The target, from a Bacillales DNA/RNA helicase of the DEAD/DEAH box family: MYGYKTKYNTCPIFVTYHKHDEVESSINYGDEFLSSSIFKWYTRSNRTLRSEEVKKIIAAVENDINIHIFVKKDDDEGGDFYYLGEANPDQASVEQTLMQGKDNKEVPVVCMDIILKAPVEQKLYHYIKASI

The starting binder, a 120-residue nanobody: QVQLQESGGGSVQAGGSLRLSCVASGSSLSFNQMDWYRQAPGKQRELVAGISRRGNPLYGDFVKGRFTISRDNAKNTVYLQMDSLKPEDTAVYYCAAIRISPRGSLSDYWGHGTQVTVSS

Structure prediction before any mutation:
């Protein structure tokens, strides 16, 4: 899982939907579909609204940066991600919050709803959401 | 134009308390984030505490439960209650606020600072 990076005029976001790596006391992610068109998404740990990478994502529309969402169901699906299409952040949903980090210490993260330009096809949407 | 005005700074003996306030004027909209930073001479500015519009607080590691941040969205005001003060807390304390426009533009506003001096 490579996370996300803004490069040139794009920001590809890669998510493993059913995460496995909480064993290392890393961030507990709450990334999830709220609908077939709305994906609630969290930044990497130790990010605030003043983090440059976060500011770029929040202002993606204003700066003509195209966000692209790629999701795999879980780590057992090999290296390939499903492409869900182009998306924009919902600025009203942006919130700086905390996630539990190592040693029960909370770390700052930013969350937001990512609005897909077109809804995820229903069979794929339900496949990704279904329990392993 | 948005202006942030800090108050409540001053001098106090170690172990004492101060309450800082920061009032934002020039905007009728509440801010996405309001924060307190501090800077001692020769040191980098560091986050003391922040609080989101929904009331989610964040504290710098050095705070260790001694400070409490709160906000009043209707008054565009943020408060910092500082208890059990130590000489190491001596610094200029700055209020900061972030507003995100509907188009995603981020405005980052800063006050002029208020001096806090803690003597042993």
């Amino acid at each position: 899982m490579y996370g996300y990076k803004t490069k040139y005029n794009t920001c590809p976001i890669f998510v493993t939907y059913h995460k496995h790596d909480e064993v290392e006391s890393s961030i507990n992610y709450g990334d999830e579909f709220l609908s077939s068109s709305i994906f609630k998404w969290y930044t990497r740990s130790n990010r605030t609204l003043r983090s440059e990478e976060v500011k770029k994502i929040i202002a993606a529309v204003e700066n003509d940066i195209n966000i692209h969402i790629f999701v795999k169901k879980d780590d057992d699906e090999g290296g390939d991600f499903y492409y869900l299409g182009e998306a924009n952040p919902d600025q009203a949903s942006v919130e700086q919050t905390l996630m539990q980090g190592k040693d029960n210490k909370e770390v700052p993260v930013v969350c937001m709803d990512i609005i897909l330009k077109a809804p995820v096809e229903q069979k794929l949407y339900h496949y990704i959401k279904a329990s392993i | 134009q948005v202006q942030l005005q800090e108050s409540g700074g001053g001098s106090v003996q170690a172990g004492g308390s101060l309450r800082l306030s920061c009032v934002a004027s020039g905007s009728s909209l509440s801010f996405n984030q309001m924060d307190w930073y501090r800077q001692a001479p020769g040191k980098q500015r560091e986050l003391v505490a922040g609080i989101s519009r929904r009331g989610n607080p964040l504290y710098g590691d050095f705070v260790k439960g001694r400070f409490t941040i709160s906000r009043d969205n209707a008054k565009n005001t943020v408060y910092l209650q500082m208890d059990s003060l130590k000489p190491e807390d001596t610094a200029v304390y700055y209020c900061a606020a972030i507003r995100i426009s509907p188009r995603g533009s981020l405005s980052d506003y800063w006050g002029h600072g208020t001096q806090v001096t803690v003597s042993s």

The site spans target L49 and R50 in a loop, a helical stretch from K55 to E62, Q91 and V94, and strand residues E95 to L98, K105 and P108. Numbering is sequential along each chain, not by an antibody scheme.

At the start, binder D35, Y37, I98 and D108 surround target R50. In CDR1, Q33 rests against target Q96. In CDR2, S52, R54 and N56 converge on target E95, while L58 meets target L98 and P108. In CDR3, I100 contacts target I58, Q91 and V94, S105 hydrogen-bonds to target E62, and L106 lies against target L49 and K55. All structures and binding outcomes here come from computation, not experiment.

Each variant is compared with the parent sequence, meaning the best design so far.

What does Q33N, a shorter amide in CDR1, do?

Result: The change is predicted to weaken binding. The side chain leaves target Q96 for L49. Binder Y37 loses its hydrogen bond to target R50, and binder S52 and R54 each lose an interaction with target E95. The cost may therefore lie partly in disturbing other contacts.

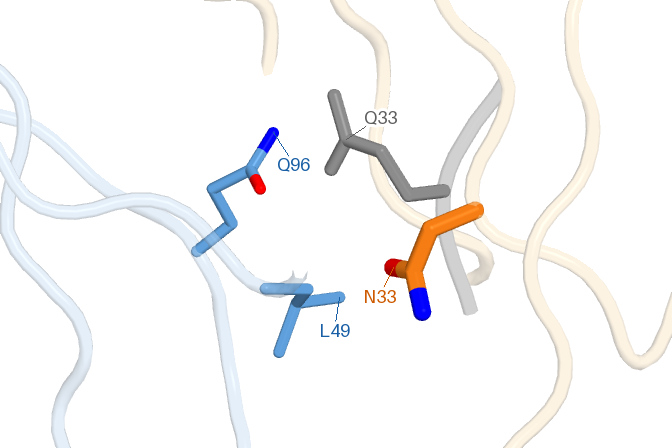
Q33N with target L49 and Q96, showing the old side chain in gray, the new one in orange and target residues in blue. Throughout, dashed lines are the polar contacts of just the one model drawn; the discussion ignores those that don't recur across predictions.

How does R54G, which removes a charged CDR2 side chain, fare?

Result: The predicted effect is positive, and this variant becomes the parent sequence. Arginine forms a salt bridge with target E95, whereas glycine only grazes it. Binder I100 also loses contact with target Q91. These losses do not explain the gain, though glycine may let the loop adopt a more comfortable backbone shape.

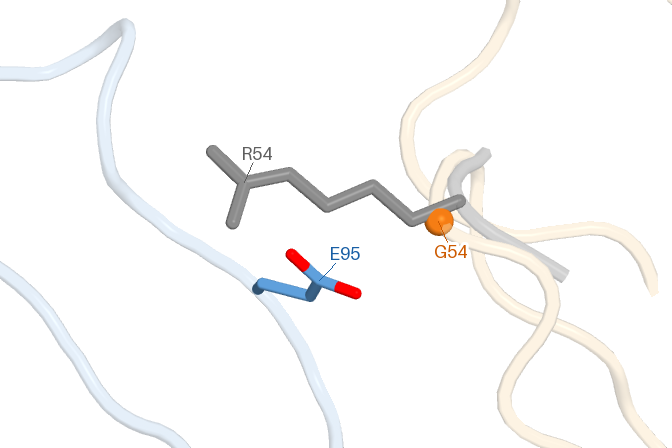
R54G beside target E95.

What happens when G104F puts an aromatic ring in CDR3?

Result: This is predicted to be neutral, so the parent sequence stays. Glycine makes little contact, while phenylalanine lies against target I58, V61, E62, P89 and Q91. Among other shifts, binder I100 gains a backbone hydrogen bond to target Q91, but binder S105 loses its backbone bond to target E62. The gains and losses may cancel.

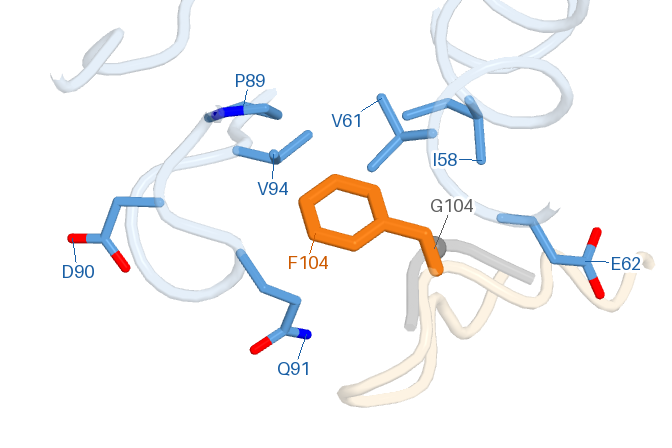
G104F among target I58, V61, E62, P89, D90, Q91 and V94.

Does I98V, the removal of one carbon in CDR3, matter?

Result: It is predicted to be deleterious. Valine touches target L49 and R50 just as isoleucine does, and binder I100 regains target Q91. The contacts offer no clear cause, but the smaller side chain may fill the same space less snugly.

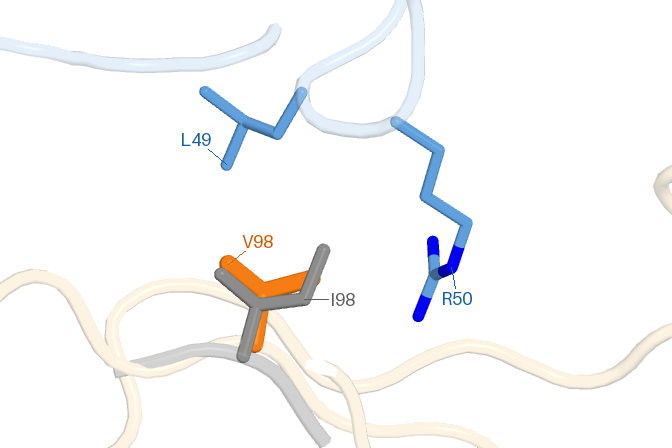
I98V with target L49 and R50.

What about a much larger residue there, I98W?

Result: The predicted effect is strongly negative. Isoleucine sits against target L49 and R50, but the tryptophan variant cannot be placed reliably on the target, leaving no new contacts to compare. A plausible inference is that the ring is too bulky for this position.

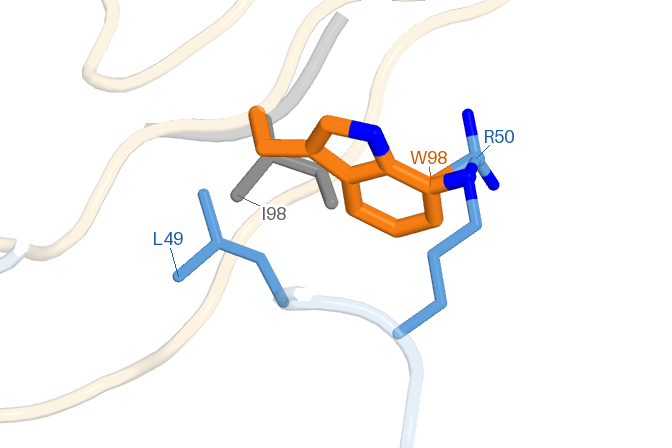
I98W shown with target L49 and R50.

How does S52L, from a small polar residue to a hydrophobic one, affect CDR2?

Result: Binding is predicted to weaken greatly. Leucine still touches target E95 but cannot replace serine's hydrogen bond to it. Binder N56 also loses its bond to target E95 and its contact with T97, and binder Q33 separates from target Q96. The extra bulk probably unsettles the fit along this strand.

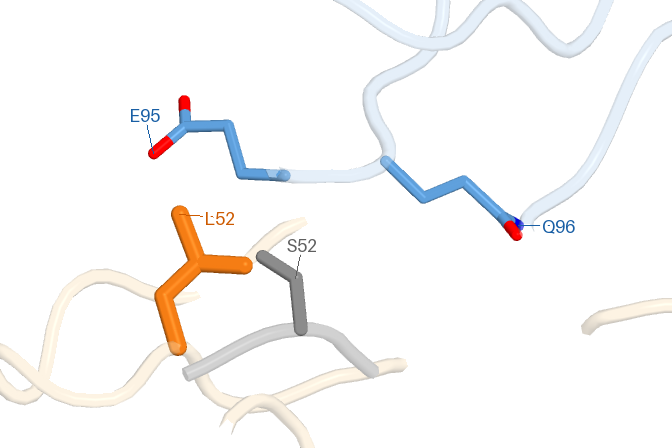
S52L next to target E95 and Q96.

What is the effect of G104D, which adds a negative charge to CDR3?

Result: The change is predicted to be deleterious. Glycine's faint contacts give way to an aspartate with no lasting partner, and binder S105 loses its backbone hydrogen bond to target E62. The variant seems to give up that bond for little return, and repulsion from E62 may contribute.

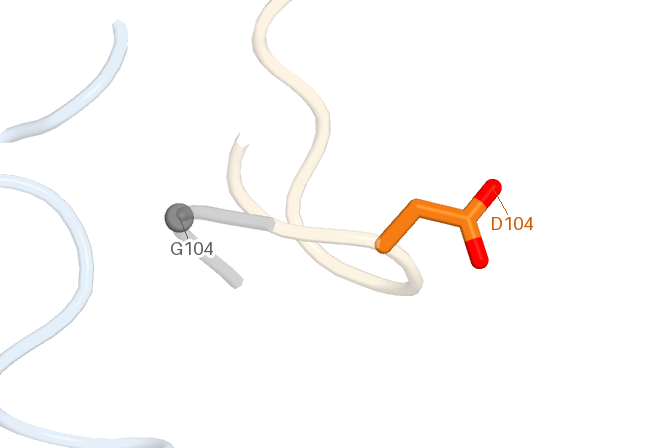
G104D, with the old binder laid onto the new pose and no target residue near enough to draw.

And the longer acid, G104E?

Result: A large negative effect is predicted. Like glycine, glutamate makes only glancing contact, here with target E62 and Q91. This time binder S105 loses its side-chain hydrogen bond to E62. Bringing two carboxylates together is a likely source of the penalty.

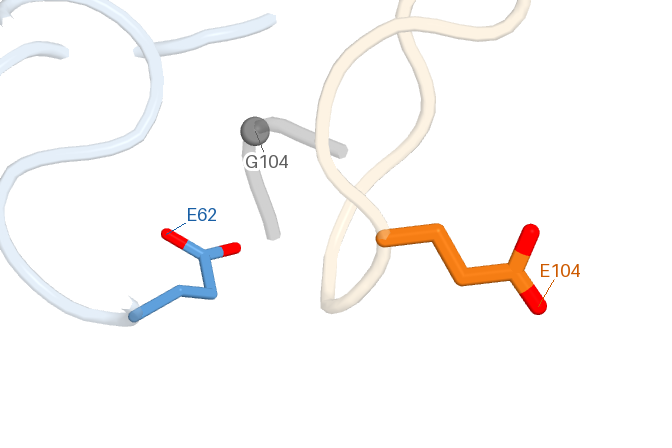
G104E near target E62, with the old binder laid onto the new pose.

How does a branched hydrophobic residue, G104L, compare with glycine?

Result: It is predicted to weaken binding. Leucine reaches target V61, P89 and Q91, but the backbone bond from binder S105 to target E62 is lost. Unlike phenylalanine, it neither settles against target I58 nor brings a hydrogen bond between binder I100 and target Q91, so it may repay less of that loss.

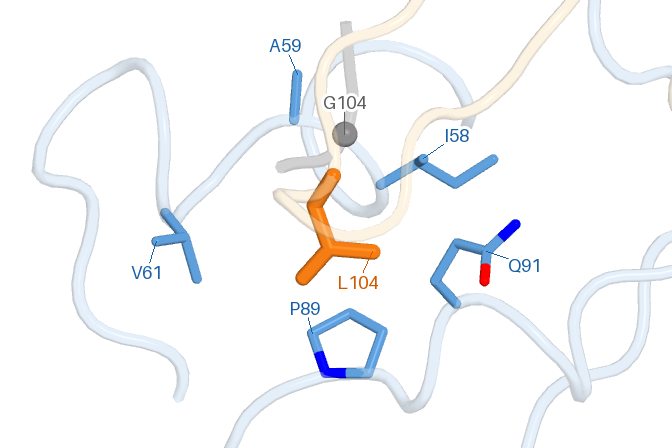
G104L among target I58, A59, V61, P89 and Q91.

What does L106M, a more flexible hydrophobic residue in CDR3, do?

Result: The predicted effect is neutral, and leucine stays. In the parent sequence, leucine contacts target K55. Methionine keeps that contact and adds target L49, with no evident benefit. Either nonpolar side chain appears to suit this spot.

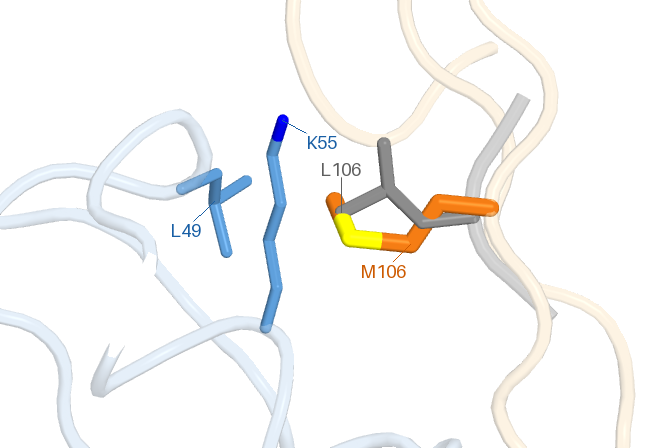
L106M with target L49 and K55.

Does lengthening a CDR1 acid through D35E make a difference?

Result: The change is predicted to be neutral and is not carried forward. Both aspartate and glutamate form a salt bridge with target R50. The long, flexible arginine can presumably pair with a carboxylate at either reach.

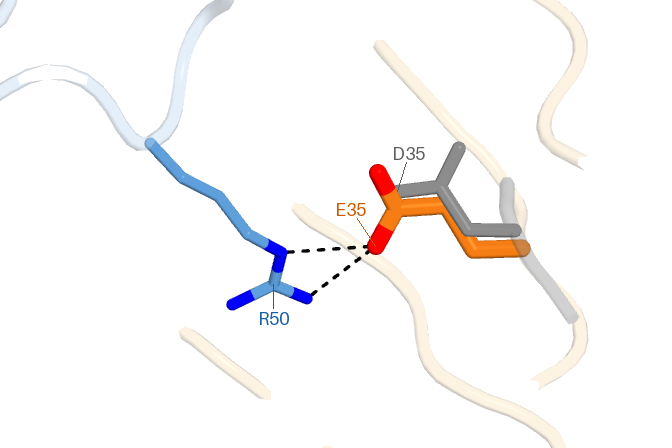
D35E beside target R50.

What if I98D places another acid beside that arginine?

Result: This is predicted to be strongly deleterious. Aspartate forms a salt bridge with target R50 but gives up isoleucine's packing against L49 and R50. Binder S105 also loses its backbone bond to target E62. With binder D35 and D108 already paired to the arginine, another charge is probably worth much less than the nonpolar contact it replaces.

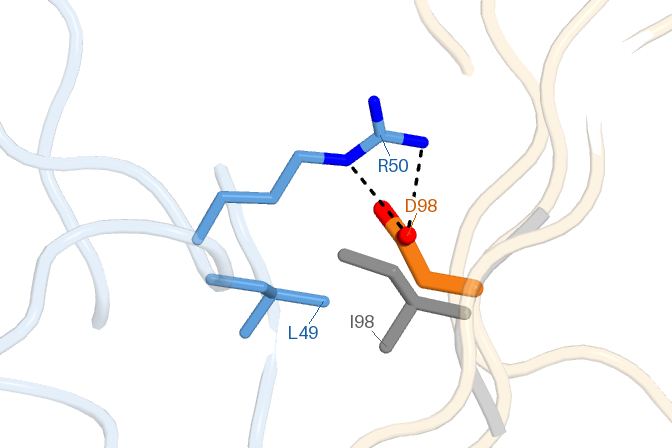
I98D alongside target L49 and R50.

How does an aromatic residue in CDR1, Q33Y, fare?

Result: The predicted effect is negative. Tyrosine keeps glutamine's contact with target Q96 and adds L49 and R50. Binder S52 and L106 also pick up target Q96 and I58, respectively. These additions do not account for the outcome, a reminder that more contact need not mean a better fit.

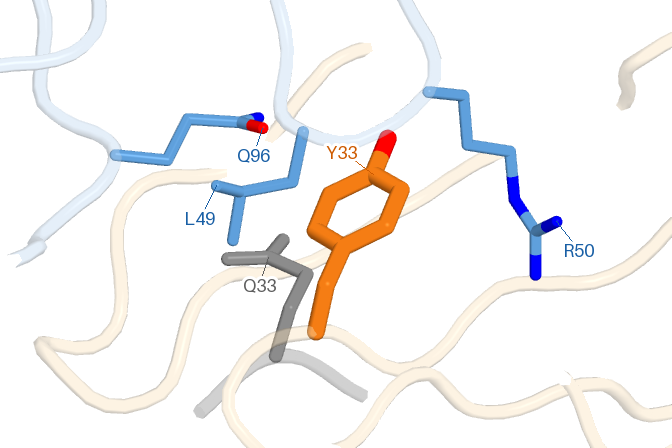
Q33Y with target L49, R50 and Q96.

What follows from G104M, an unbranched hydrophobic side chain in place of glycine?

Result: Predicted binding is essentially unchanged, so glycine remains. Methionine fills out the contact with target I58, V61, P89 and Q91. As with phenylalanine, binder I100 gains a backbone bond to target Q91 while binder S105 loses one to target E62, suggesting the same even trade.

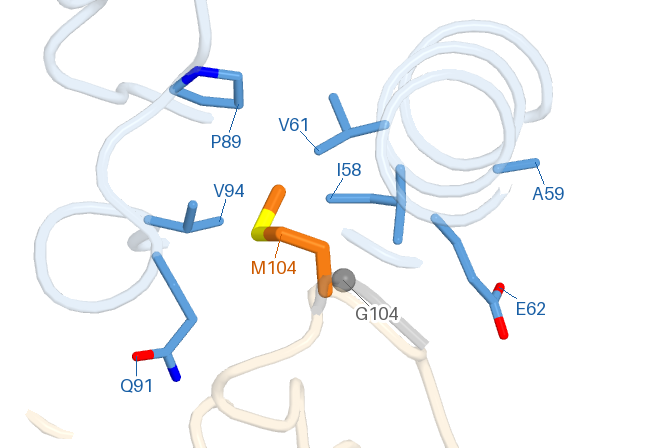
G104M among target I58, A59, V61, E62, P89, Q91 and V94.

What happens when I100V shortens another CDR3 isoleucine?

Result: The change is predicted to weaken binding sharply. Isoleucine nestles against target I58 and V94, whereas valine contacts Q91 instead. Binder N32 and R53 gain hydrogen bonds to the backbone of target V94, but these apparently cannot make up for the lost hydrophobic fit.

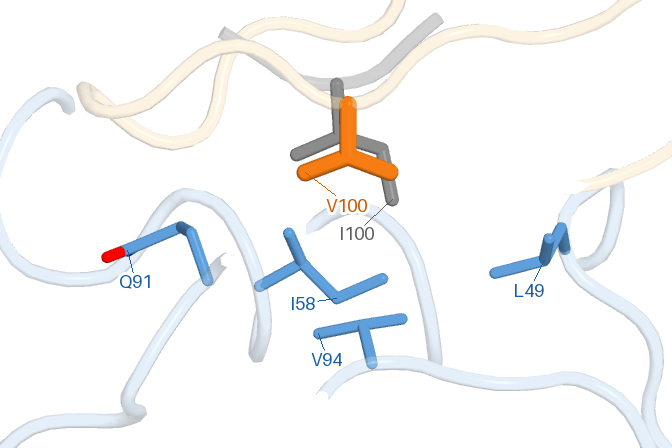
I100V with target L49, I58, Q91 and V94.

How does I98T, which keeps a branched shape but adds a hydroxyl, perform?

Result: Its predicted effect is strongly negative. Threonine hydrogen-bonds to target R50 in place of isoleucine's packing against L49 and R50. As with aspartate, a polar interaction seems a poor substitute for nonpolar surface here.

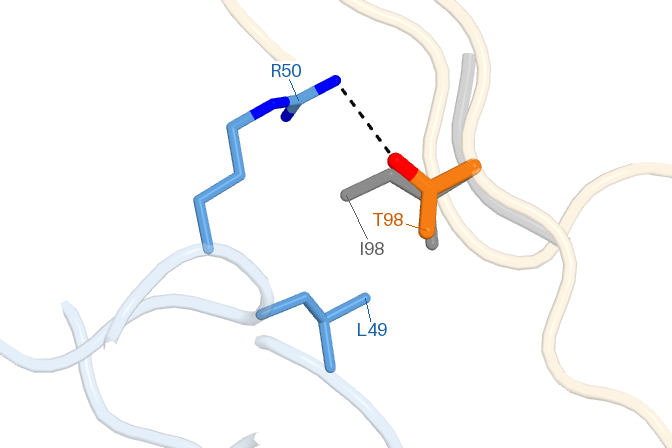
I98T next to target L49 and R50.

What does N56I, from an amide to a hydrophobic residue in CDR2, do?

Result: It is predicted to strengthen binding, and this variant becomes the parent sequence. Asparagine hydrogen-bonds to target E95 and touches T97. Isoleucine gives up the bond and lies against both T97 and L98. Covering this nonpolar part of the strand probably outweighs the loss, especially as binder S52 still bonds to target E95.

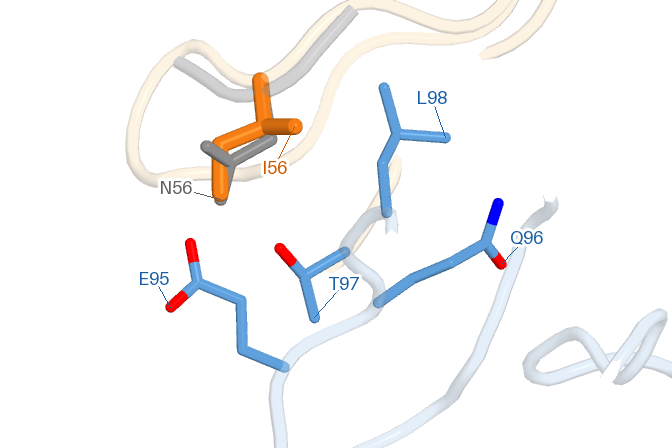
N56I along target E95, Q96, T97 and L98.

The best design overall carries R54G/N56I: QVQLQESGGGSVQAGGSLRLSCVASGSSLSFNQMDWYRQAPGKQRELVAGISRGGIPLYGDFVKGRFTISRDNAKNTVYLQMDSLKPEDTAVYYCAAIRISPRGSLSDYWGHGTQVTVSS

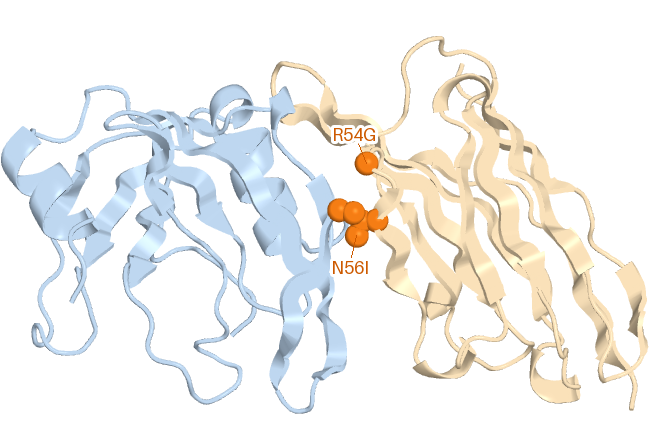
The whole final complex, with the target in pale blue, the binder in pale orange and side chains that differ from the start as orange spheres.

This design is predicted to bind far better than the starting nanobody, with moderate confidence in the modelled interface. In that model, binder G54 hydrogen-bonds through its backbone to target E95, and binder D61 forms a salt bridge with target K105.

Around target L49 and R50, the predictions favor isoleucine at binder position 98, where valine is worse and tryptophan, aspartate and threonine are much worse. Either acid serves at 35, and glutamine is preferred to asparagine or tyrosine at 33. Binder Y37 and D108 also hold the arginine, though neither is varied. Nearby, the predictions favor isoleucine at 100 to reach target I58 and V94, and accept leucine or methionine at 106.

Along the target strand from E95 to L98, they favor a small hydrogen-bonding serine at binder position 52, glycine at 54 and hydrophobic isoleucine at 56, next to the unchanged L58. At 104, nothing tried improves on glycine, which preserves both bonds from binder S105 to target E62. On these predictions, the things to avoid are acids or leucine at 104, leucine at 52, shortening the isoleucine at 98 or 100, and trading close nonpolar packing at 98 for an extra polar bond.